# Nanobody designs against a Chitinophaga DUF2750 protein

The target is a DUF2750 domain-containing protein from Chitinophaga.

Target sequence: MISEKEINALINQDANIRFEYTVKRIADFELVWVIEKAEKFILLGDNFGNYIFPIWPFKEFAEIFCVGEYADCRVSSIPLDEFLEVDIPHFREQGFKMSLFPLSTGKGGVVDIEMFLGVLGEELDKY

Starting nanobody (numbered sequentially along the chain): QVQLVESGGGLVQPGRSLRLSCAASGYDLSNSLNAWYRQAPGKQRELVASITSRGSTYYADSVKGRFTISRDNGKNTVYLQMNSLKPEDTAVYYCNVPNEDYWGQGTQVTVSS

The predicted pose of the binder on its target:
């Protein structure tokens, strides 16, 4: 459970800060939050034809993204071990990129799968 | 205003080496993910190498063992050491901060006999 103060602090931060926060919280809580519509994961697109899989560190942040064209999306969680074993290999096959903690304003960075795995591995190795 | 400025590109013969530099201003590279991408004519831009804030690296299979990414935090600069260059390495090389979507303007590398 996260406070309103923490929510407001994070949604106003630069994409790099939201990215690092997301890695730390996913490693700590071992859950990945995602959005779905009609029983399918929602993918974002970019101006270069890439499909981008968005994830969030907490339910509340994914819910904040669900406005406008995403208002009918459902937020759900995936256990981290299942995400890494099942979903990541599928994303590689499909050529998806990832976004950690995107905002509905469309601002944010996009990372290749291998970059995500690198930073997550470093965080998991701390313990 | 953030700027990423690449340098060190040029024309070289196969088997030779080049070292690319990416100097940043207006942004501290030491606490971010840094990457080199390349784009050959008529091809999509591809990830070449990346380095995390803690120093872990990734390399594309096509360059593994030949290229090395590094960062000098004191100079706010990321490097790409390119050894044993091949004609297929010919491309414009771009410095990138992926999680902020910052890009340099690129530097041309041409490997030709």
């Amino acid at each position: 459970m996260i406070s309103e103060k923490e929510i407001n602090a994070l949604i106003n931060q630069d994409a790099n800060i939201r990215f690092e926060y997301t890695v730390k919280r996913i490693a700590d809580f071992e859950l990945v939050w995602v959005i779905e519509k009609a029983e399918k994961f929602i993918l974002l697109g970019d101006n270069f034809g890439n499909y981008i899989f968005p994830i969030w560190p907490f339910k509340e942040f994914a819910e904040i993204f669900c406005v406008g064209e995403y208002a009918d999306c459902r937020v759900s969680s995936i256990p981290l071990d299942e995400f890494l074993e099942v979903d990541i290999p599928h994303f590689r096959e499909q050529g998806f990129k990832m976004s950690l903690f995107p905002l509905s304003t469309g601002k944010g960075g996009v990372v290749d799968i291998e970059m995500f795995l690198g930073v997550l591995g470093e965080e998991l190795d701390k313990y | 205003q953030v700027q990423l400025v690449e340098s060190g590109g040029g024309l070289v013969q196969p088997g030779r080496s080049l070292r690319l530099s990416c100097a940043a201003s207006g942004y501290d590279l030491s606490n971010s993910l840094n990457a080199w991408y390349r784009q050959a004519p008529g091809k999509q831009r591809e990830l070449v190498a990346s380095i995390t804030s803690r120093g872990s690296t990734y390399y594309a299979d096509s360059v593994k063992g030949r290229f090395t990414i590094s960062r000098d935090n004191g100079k706010n600069t990321v490097y790409l050491q390119m050894n044993s260059l091949k004609p297929e390495d010919t491309a414009v090389y771009y410095c990138n901060v992926p999680n902020e979507d910052y890009w340099g303007q690129g530097t041309q590398v041409t490997v030709s006999s």

All structures here were predicted, and every verdict on binding was computed from them rather than measured.

## The CDR loops around target Phe19 and Met115

The first design, p.Ser50Thr + p.Asn99Ile, outperformed the starting nanobody in silico. In CDR3, Asn99 had hydrogen-bonded to target Asn16 and rested against Phe19. Ile99 gave up the bond but kept touching both and reached Ala15 and Gly109, so a nonpolar side chain may suit this largely nonpolar patch. In CDR2, Thr50 lay against target Met115, as serine had. Neither mutation was tested alone, and both were kept in what became the best design so far.

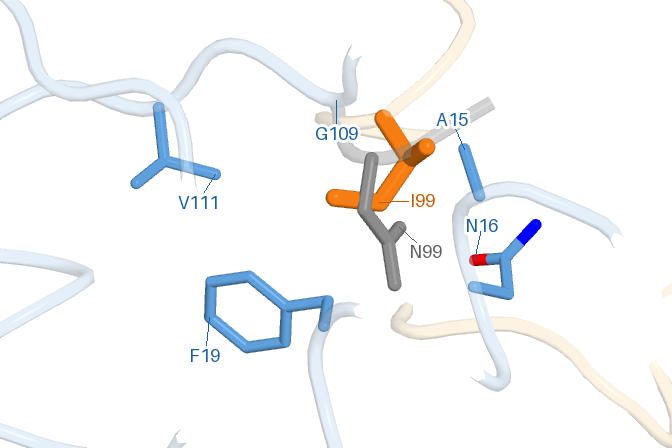
p.Asn99Ile beside target Ala15, Asn16, Phe19 and Gly109, with the old side chain gray, the new one orange and target residues blue. Here and below, any dashes link polar atoms that lie close in one sampled model; only those that persist from model to model count as bonds in the text.

With p.Leu33Ser + p.Ile99Val came a large predicted loss against the best design so far, and both mutations were dropped. Leu33, in CDR1, had covered target Phe19 and Met115 while its backbone bonded to Asn16. No reliable binding mode emerged, perhaps because shrinking both side chains removed too much nonpolar surface around Phe19.

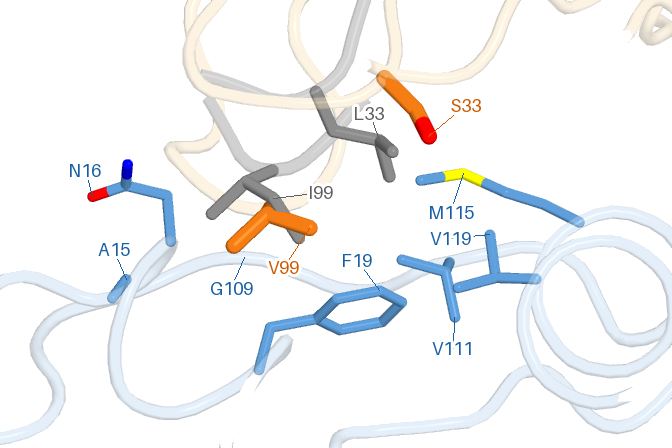
p.Leu33Ser + p.Ile99Val near target Asn16, Phe19 and Met115.

The CDR2 pair p.Thr50Leu + p.Tyr58Arg underperformed in silico. Leu50 extended from target Met115 to Gly118 and Val119. Arg58 kept the tyrosine's contact with Gly118 and added salt bridges to target Glu122 and Asp125. The backbone bond from binder Leu33 to target Asn16 disappeared, however, which may have outweighed those additions.

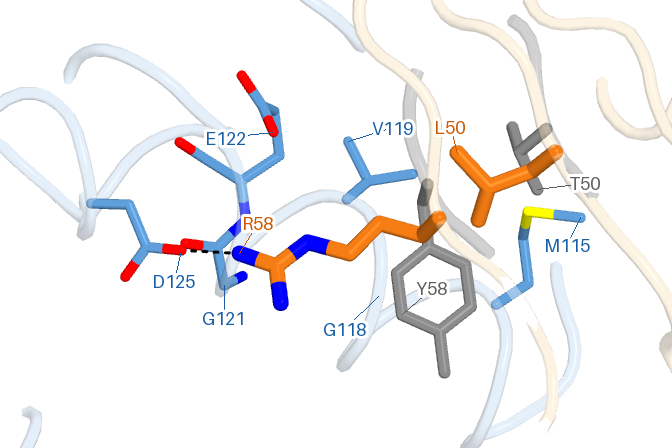
p.Thr50Leu + p.Tyr58Arg with target Met115, Gly118, Glu122 and Asp125.

Combining p.Ala35Lys + p.Thr52Val brought a large predicted loss. Ala35 (CDR1) had only grazed target Met115, and Thr52 (CDR2) had brushed Glu20 and Val119. The variant could not be placed reliably. A long, charged lysine may fit poorly beside the methionine, though its effect was not isolated.

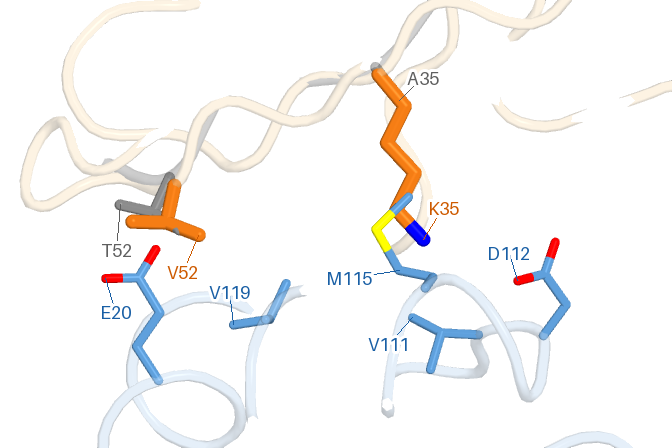
p.Ala35Lys + p.Thr52Val laid onto the earlier design's pose, near target Glu20, Met115 and Val119.

In CDR3, p.Pro98Arg + p.Ile99Tyr underperformed the best design so far in silico. Pro98 had rested on target Met115 and Ile99 on the Phe19 patch, but this nanobody docked differently. Arg98 formed salt bridges with target Glu82 and Asp87, while Tyr99 lay among Phe41, Phe53, His90 and Phe91. The larger residues may not have fitted the original site.

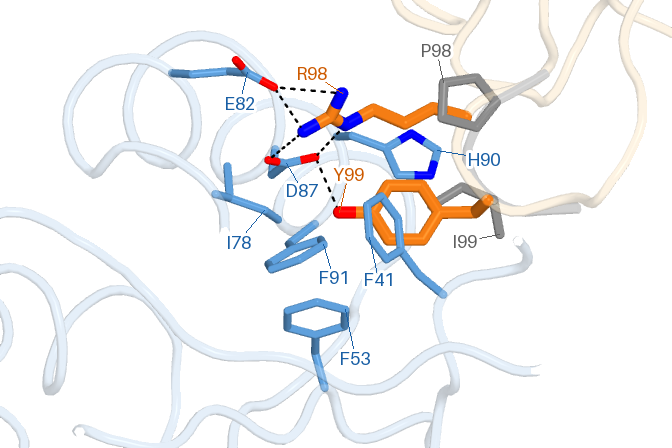
p.Pro98Arg + p.Ile99Tyr near target Phe41, Glu82, Asp87 and Phe91, with the old binder laid onto the new pose.

The design p.Leu33Thr + p.Ser53Thr underperformed by a wide margin in silico. Thr33 held on to target Met115 but lost Phe19 and the backbone bond to Asn16. In CDR2, Ser53 had hydrogen-bonded to target Glu20 through both backbone and side chain, whereas Thr53 hardly reached it. Either loss could have contributed.

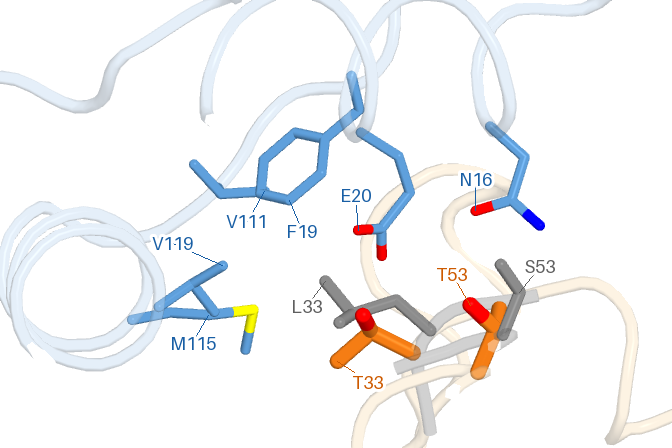
p.Leu33Thr + p.Ser53Thr with target Asn16, Phe19, Glu20 and Met115.

For p.Leu33Tyr + p.Thr52Tyr, the predicted loss was large. Bulky rings replaced the leucine on target Phe19 and Met115 and the threonine skimming Val119. The model gave no dependable complex, so crowding against the target's helices is only a possible cause.

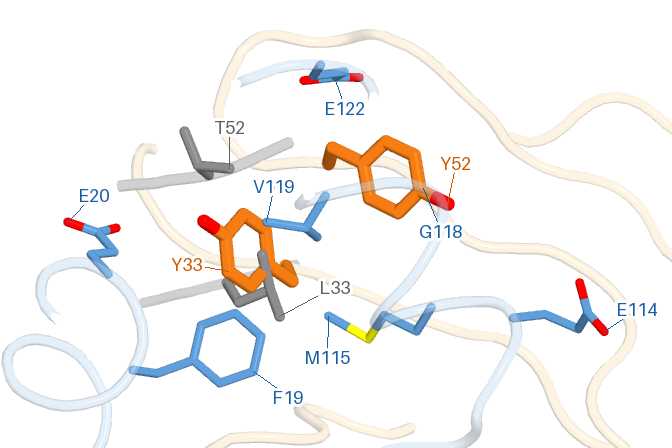
p.Leu33Tyr + p.Thr52Tyr near target Phe19, Met115 and Val119.

Within CDR2, p.Thr50Leu + p.Ser56Trp also produced a large predicted loss. Thr50 had sat on target Met115 and Ser56 at the fringe of Lys126, and the variant's placement was uncertain. Leu50 had allowed docking earlier, which casts suspicion on the tryptophan or the combination.

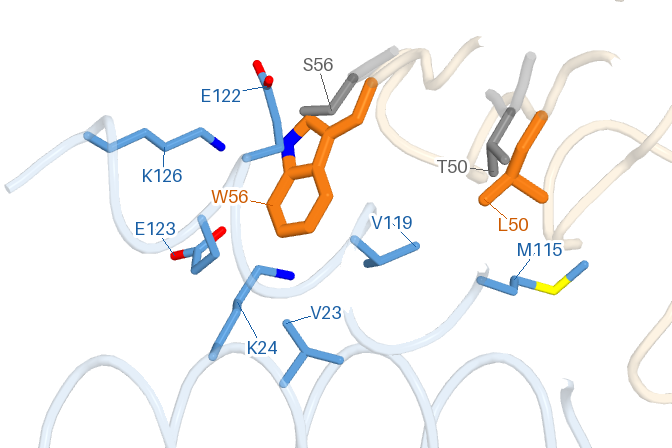
p.Thr50Leu + p.Ser56Trp near target Met115, Glu122 and Lys126.

## CDR1 beside target Asn16

On its own, p.Ser32His underperformed in silico. His32 pressed against target Asn16, which serine had only skimmed, but the backbone bonds from binder Leu33 to Asn16 and from binder Ser53 to target Glu20 were lost. The ring may have nudged the loops out of position.

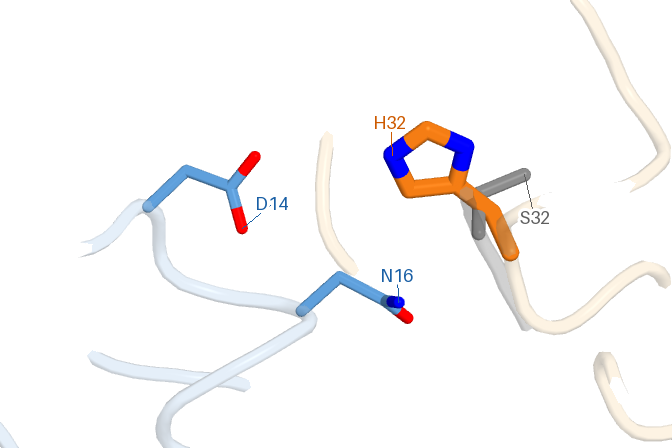
p.Ser32His beside target Asp14 and Asn16.

The single mutation p.Leu33Trp gave a predicted loss. Tryptophan preserved the leucine's contacts, spread onto target Val119 and hydrogen-bonded to Glu20, while binder Tyr27 lost a hydrogen bond to target Asn16. These mostly richer contacts do not readily explain the result.

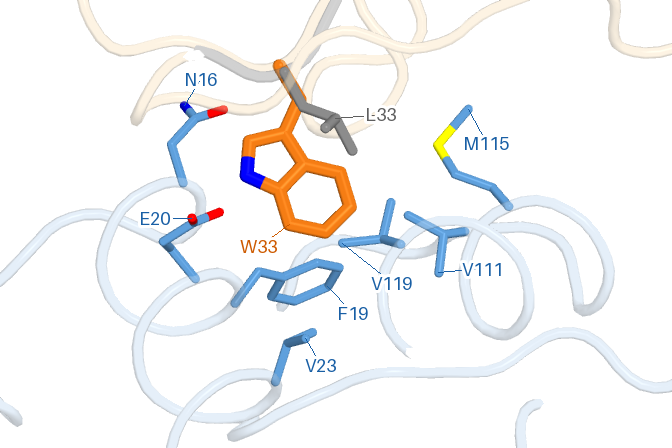
p.Leu33Trp among target Asn16, Phe19, Glu20, Met115 and Val119.

## Target Glu122 and the Phe19 patch

In CDR2, p.Ser56Leu delivered a predicted gain and was carried forward into the best design so far. Serine had scarcely reached target Lys126, whereas leucine settled against Glu122, plausibly along the nonpolar stem of that side chain. Nearby, binder Arg54 gained salt bridges to target Glu20 and Glu123, despite lying close to the positive Lys126. The benefit may therefore have been partly indirect.

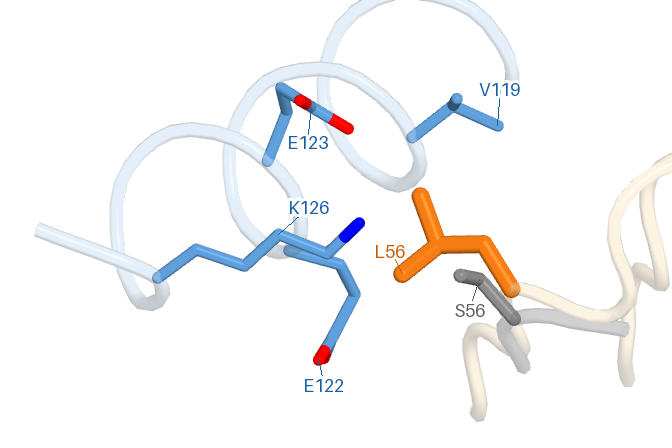
p.Ser56Leu with target Val119, Glu122, Glu123 and Lys126.

Made on that new background, p.Leu33Phe underperformed heavily in silico. Replacing the leucine on target Phe19 and Met115 left no trustworthy docked structure. Size alone cannot explain this, since the larger tryptophan had stayed in place on the previous background.

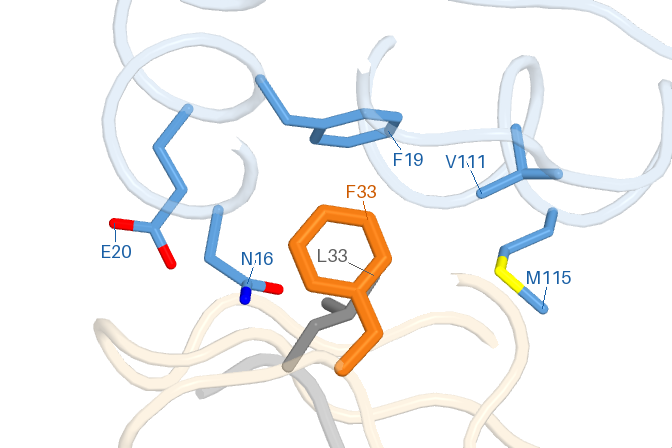
p.Leu33Phe near target Asn16, Phe19 and Met115.

In CDR3, p.Ile99Trp led to a large predicted loss. Isoleucine had fitted among target Ala15, Asn16, Phe19 and Gly109, but with tryptophan the prediction settled on no clear arrangement. The space there may be too tight for so broad a ring.

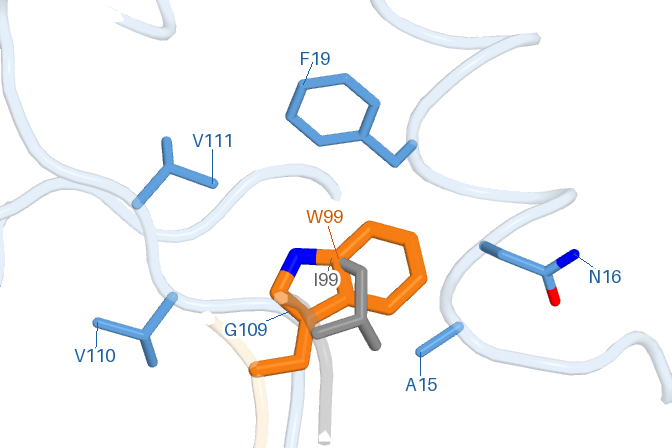
p.Ile99Trp near target Ala15, Asn16, Phe19 and Gly109.

The mutation p.Leu33Ile performed about level with the best design so far in silico and was not adopted. Ile33 retained target Phe19 and the backbone bond to Asn16, trading Met115 for Glu20. A branched aliphatic residue of leucine's size apparently served equally well.

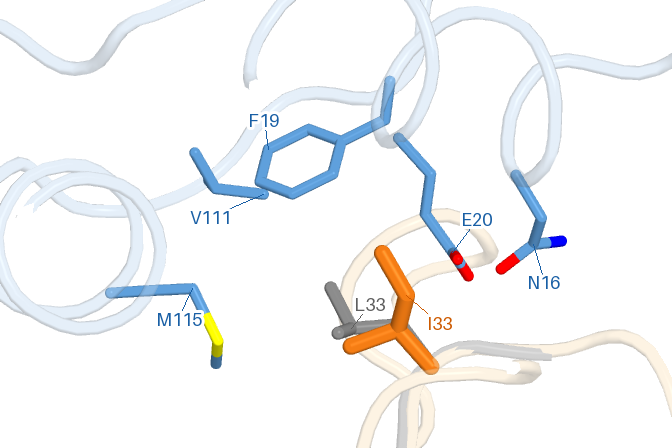
p.Leu33Ile with target Asn16, Phe19, Glu20 and Met115.

A design carrying p.Thr52Phe underperformed sharply in silico. Where threonine had made only glancing contact, the ring lay across target Met115, Gly118, Val119 and Glu122, and the nanobody shifted. Binder Leu33 lost target Phe19 and its bond to Asn16, and binder Ser53 lost its backbone bond to Glu20. Gaining ground on one helix seems to have pulled the binder off the other.

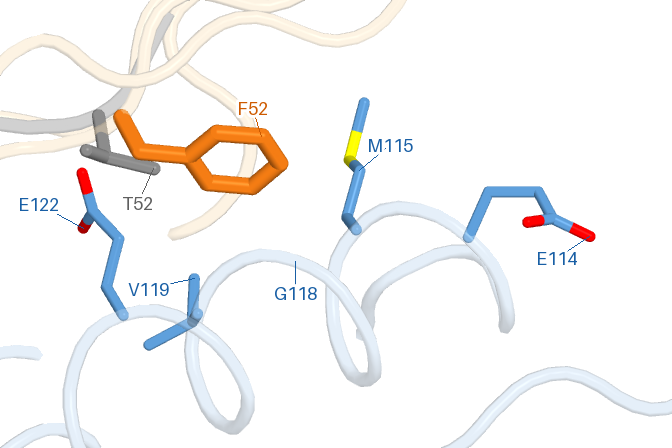
p.Thr52Phe near target Met115, Gly118, Val119 and Glu122, with the old binder laid onto the new pose.

From p.Leu33Gly + p.Leu56Ala came a large predicted loss, with no credible binding mode. The mutations removed the leucine on target Phe19 and Met115 and trimmed the one on Glu122. Lost packing is a likely cause, though it cannot be apportioned between them.

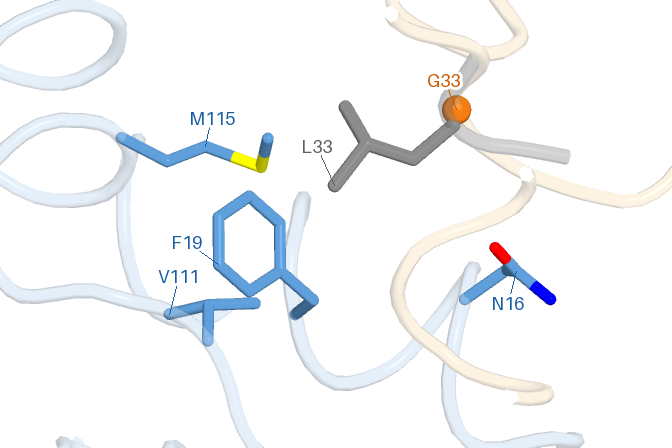
p.Leu33Gly laid onto the earlier design's pose, near target Asn16, Phe19 and Met115.

## The rim and the polar contacts

The pair p.Tyr27Asn + p.Thr57Ile outperformed the best design so far in silico and replaced it. In CDR1, Tyr27 had been just within reach of target Asn16, and Asn27 made no lasting contact. In CDR2, Ile57 remained as marginal to target Glu122 as threonine. Elsewhere, binder Tyr37 gained packing against target Asp112, and binder Glu100 a hydrogen bond to Asn16. The mutated residues' own contacts do not explain the gain, and neither can be credited alone.

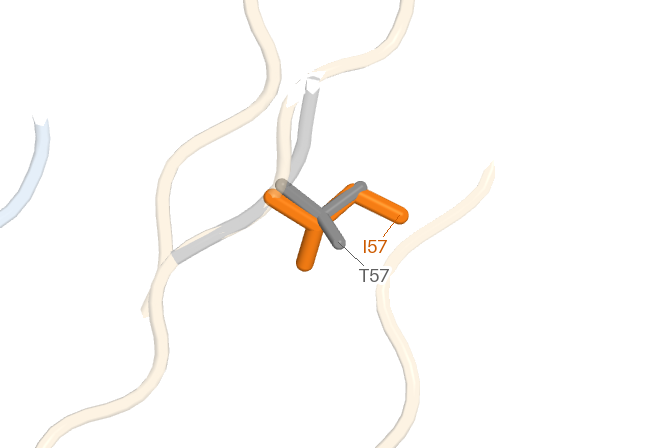
p.Thr57Ile, with no target residue close enough to be drawn.

Next, p.Arg54Asp + p.Ile99His gave a predicted loss. Asp54 exchanged the arginine's salt bridges to target Glu20 and Glu123 for one to Lys24, and put a negative charge beside Glu20. His99 bonded to the backbone of target Asn16 but no longer covered Ala15. The newly gained contacts of binder Tyr37 and Glu100 also went. Charge repulsion, poorer packing or both may have been responsible.

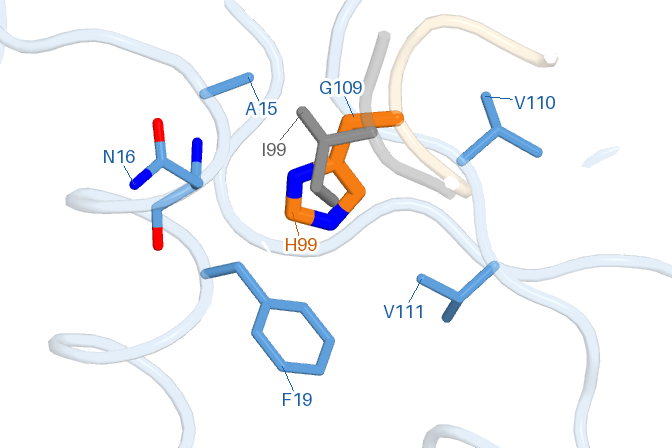
p.Ile99His with target Ala15, Asn16, Phe19 and Gly109.

The design p.Ser32Ala + p.Ile57Tyr underperformed in silico. Like the residues they replaced, Ala32 and Tyr57 stayed at the edges of target Asn16 and Glu122, respectively. Binder Arg54 made further contact with target Glu20, but binder Leu33 came off Met115, a possible indirect cause.

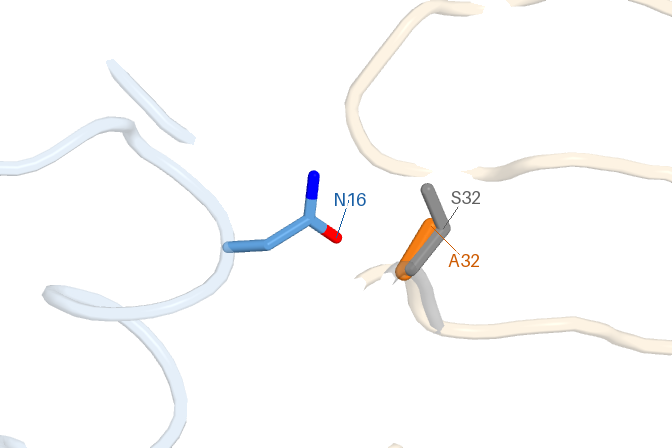
p.Ser32Ala beside target Asn16.

## The assembled interface

The best design overall carried p.Tyr27Asn + p.Ser50Thr + p.Ser56Leu + p.Thr57Ile + p.Asn99Ile. It far outperformed the starting nanobody in silico, and its interface was predicted with confidence.

Final sequence: QVQLVESGGGLVQPGRSLRLSCAASGNDLSNSLNAWYRQAPGKQRELVATITSRGLIYYADSVKGRFTISRDNGKNTVYLQMNSLKPEDTAVYYCNVPIEDYWGQGTQVTVSS

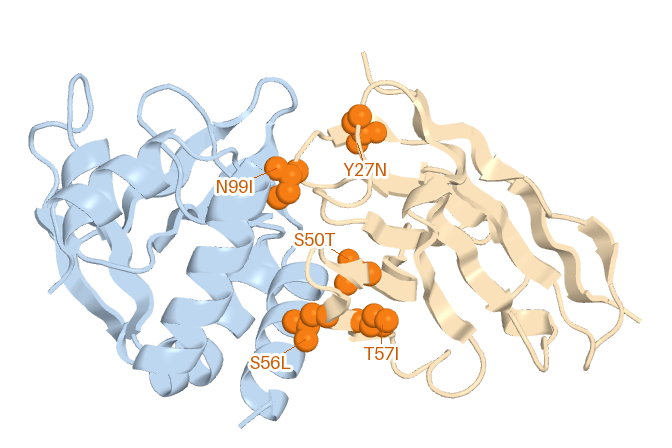
The whole final complex, with the target pale blue, the binder pale orange and side chains that differ from the start as orange spheres.

## What the target wants

The predictions favor medium-sized aliphatic side chains around target Phe19 and Met115: leucine or isoleucine at binder position 33, and isoleucine at 99, which was introduced together with Thr50. That threonine, Pro98 and the framework residues Tyr37 and Leu47 surrounded Met115, with Tyr37 also bonding to target Asp112.

Around this core, the favored design hydrogen-bonded to target Asn16 through the Leu33 backbone and Glu100, and to Glu20 through Ser53. The acidic target residues appear to suit a positive charge at binder position 54, where arginine bridged Glu20 and Glu123. Leucine was preferred to serine at 56, lying against those helical glutamates at 122 and 123, while binder Tyr58 covered target Gly118 and Glu122.

The predictions argue against aromatic residues at binder positions 33, 52 and 99, and against histidine at 32. Small residues at 33, lysine at 35, leucine at 50 and aspartate at 54 appeared only in losing pairs, so the case against each is less certain. Added contacts often accompanied a predicted loss when the bonds to target Asn16 or Glu20 were disturbed, which suggests preserving those before reaching for more surface.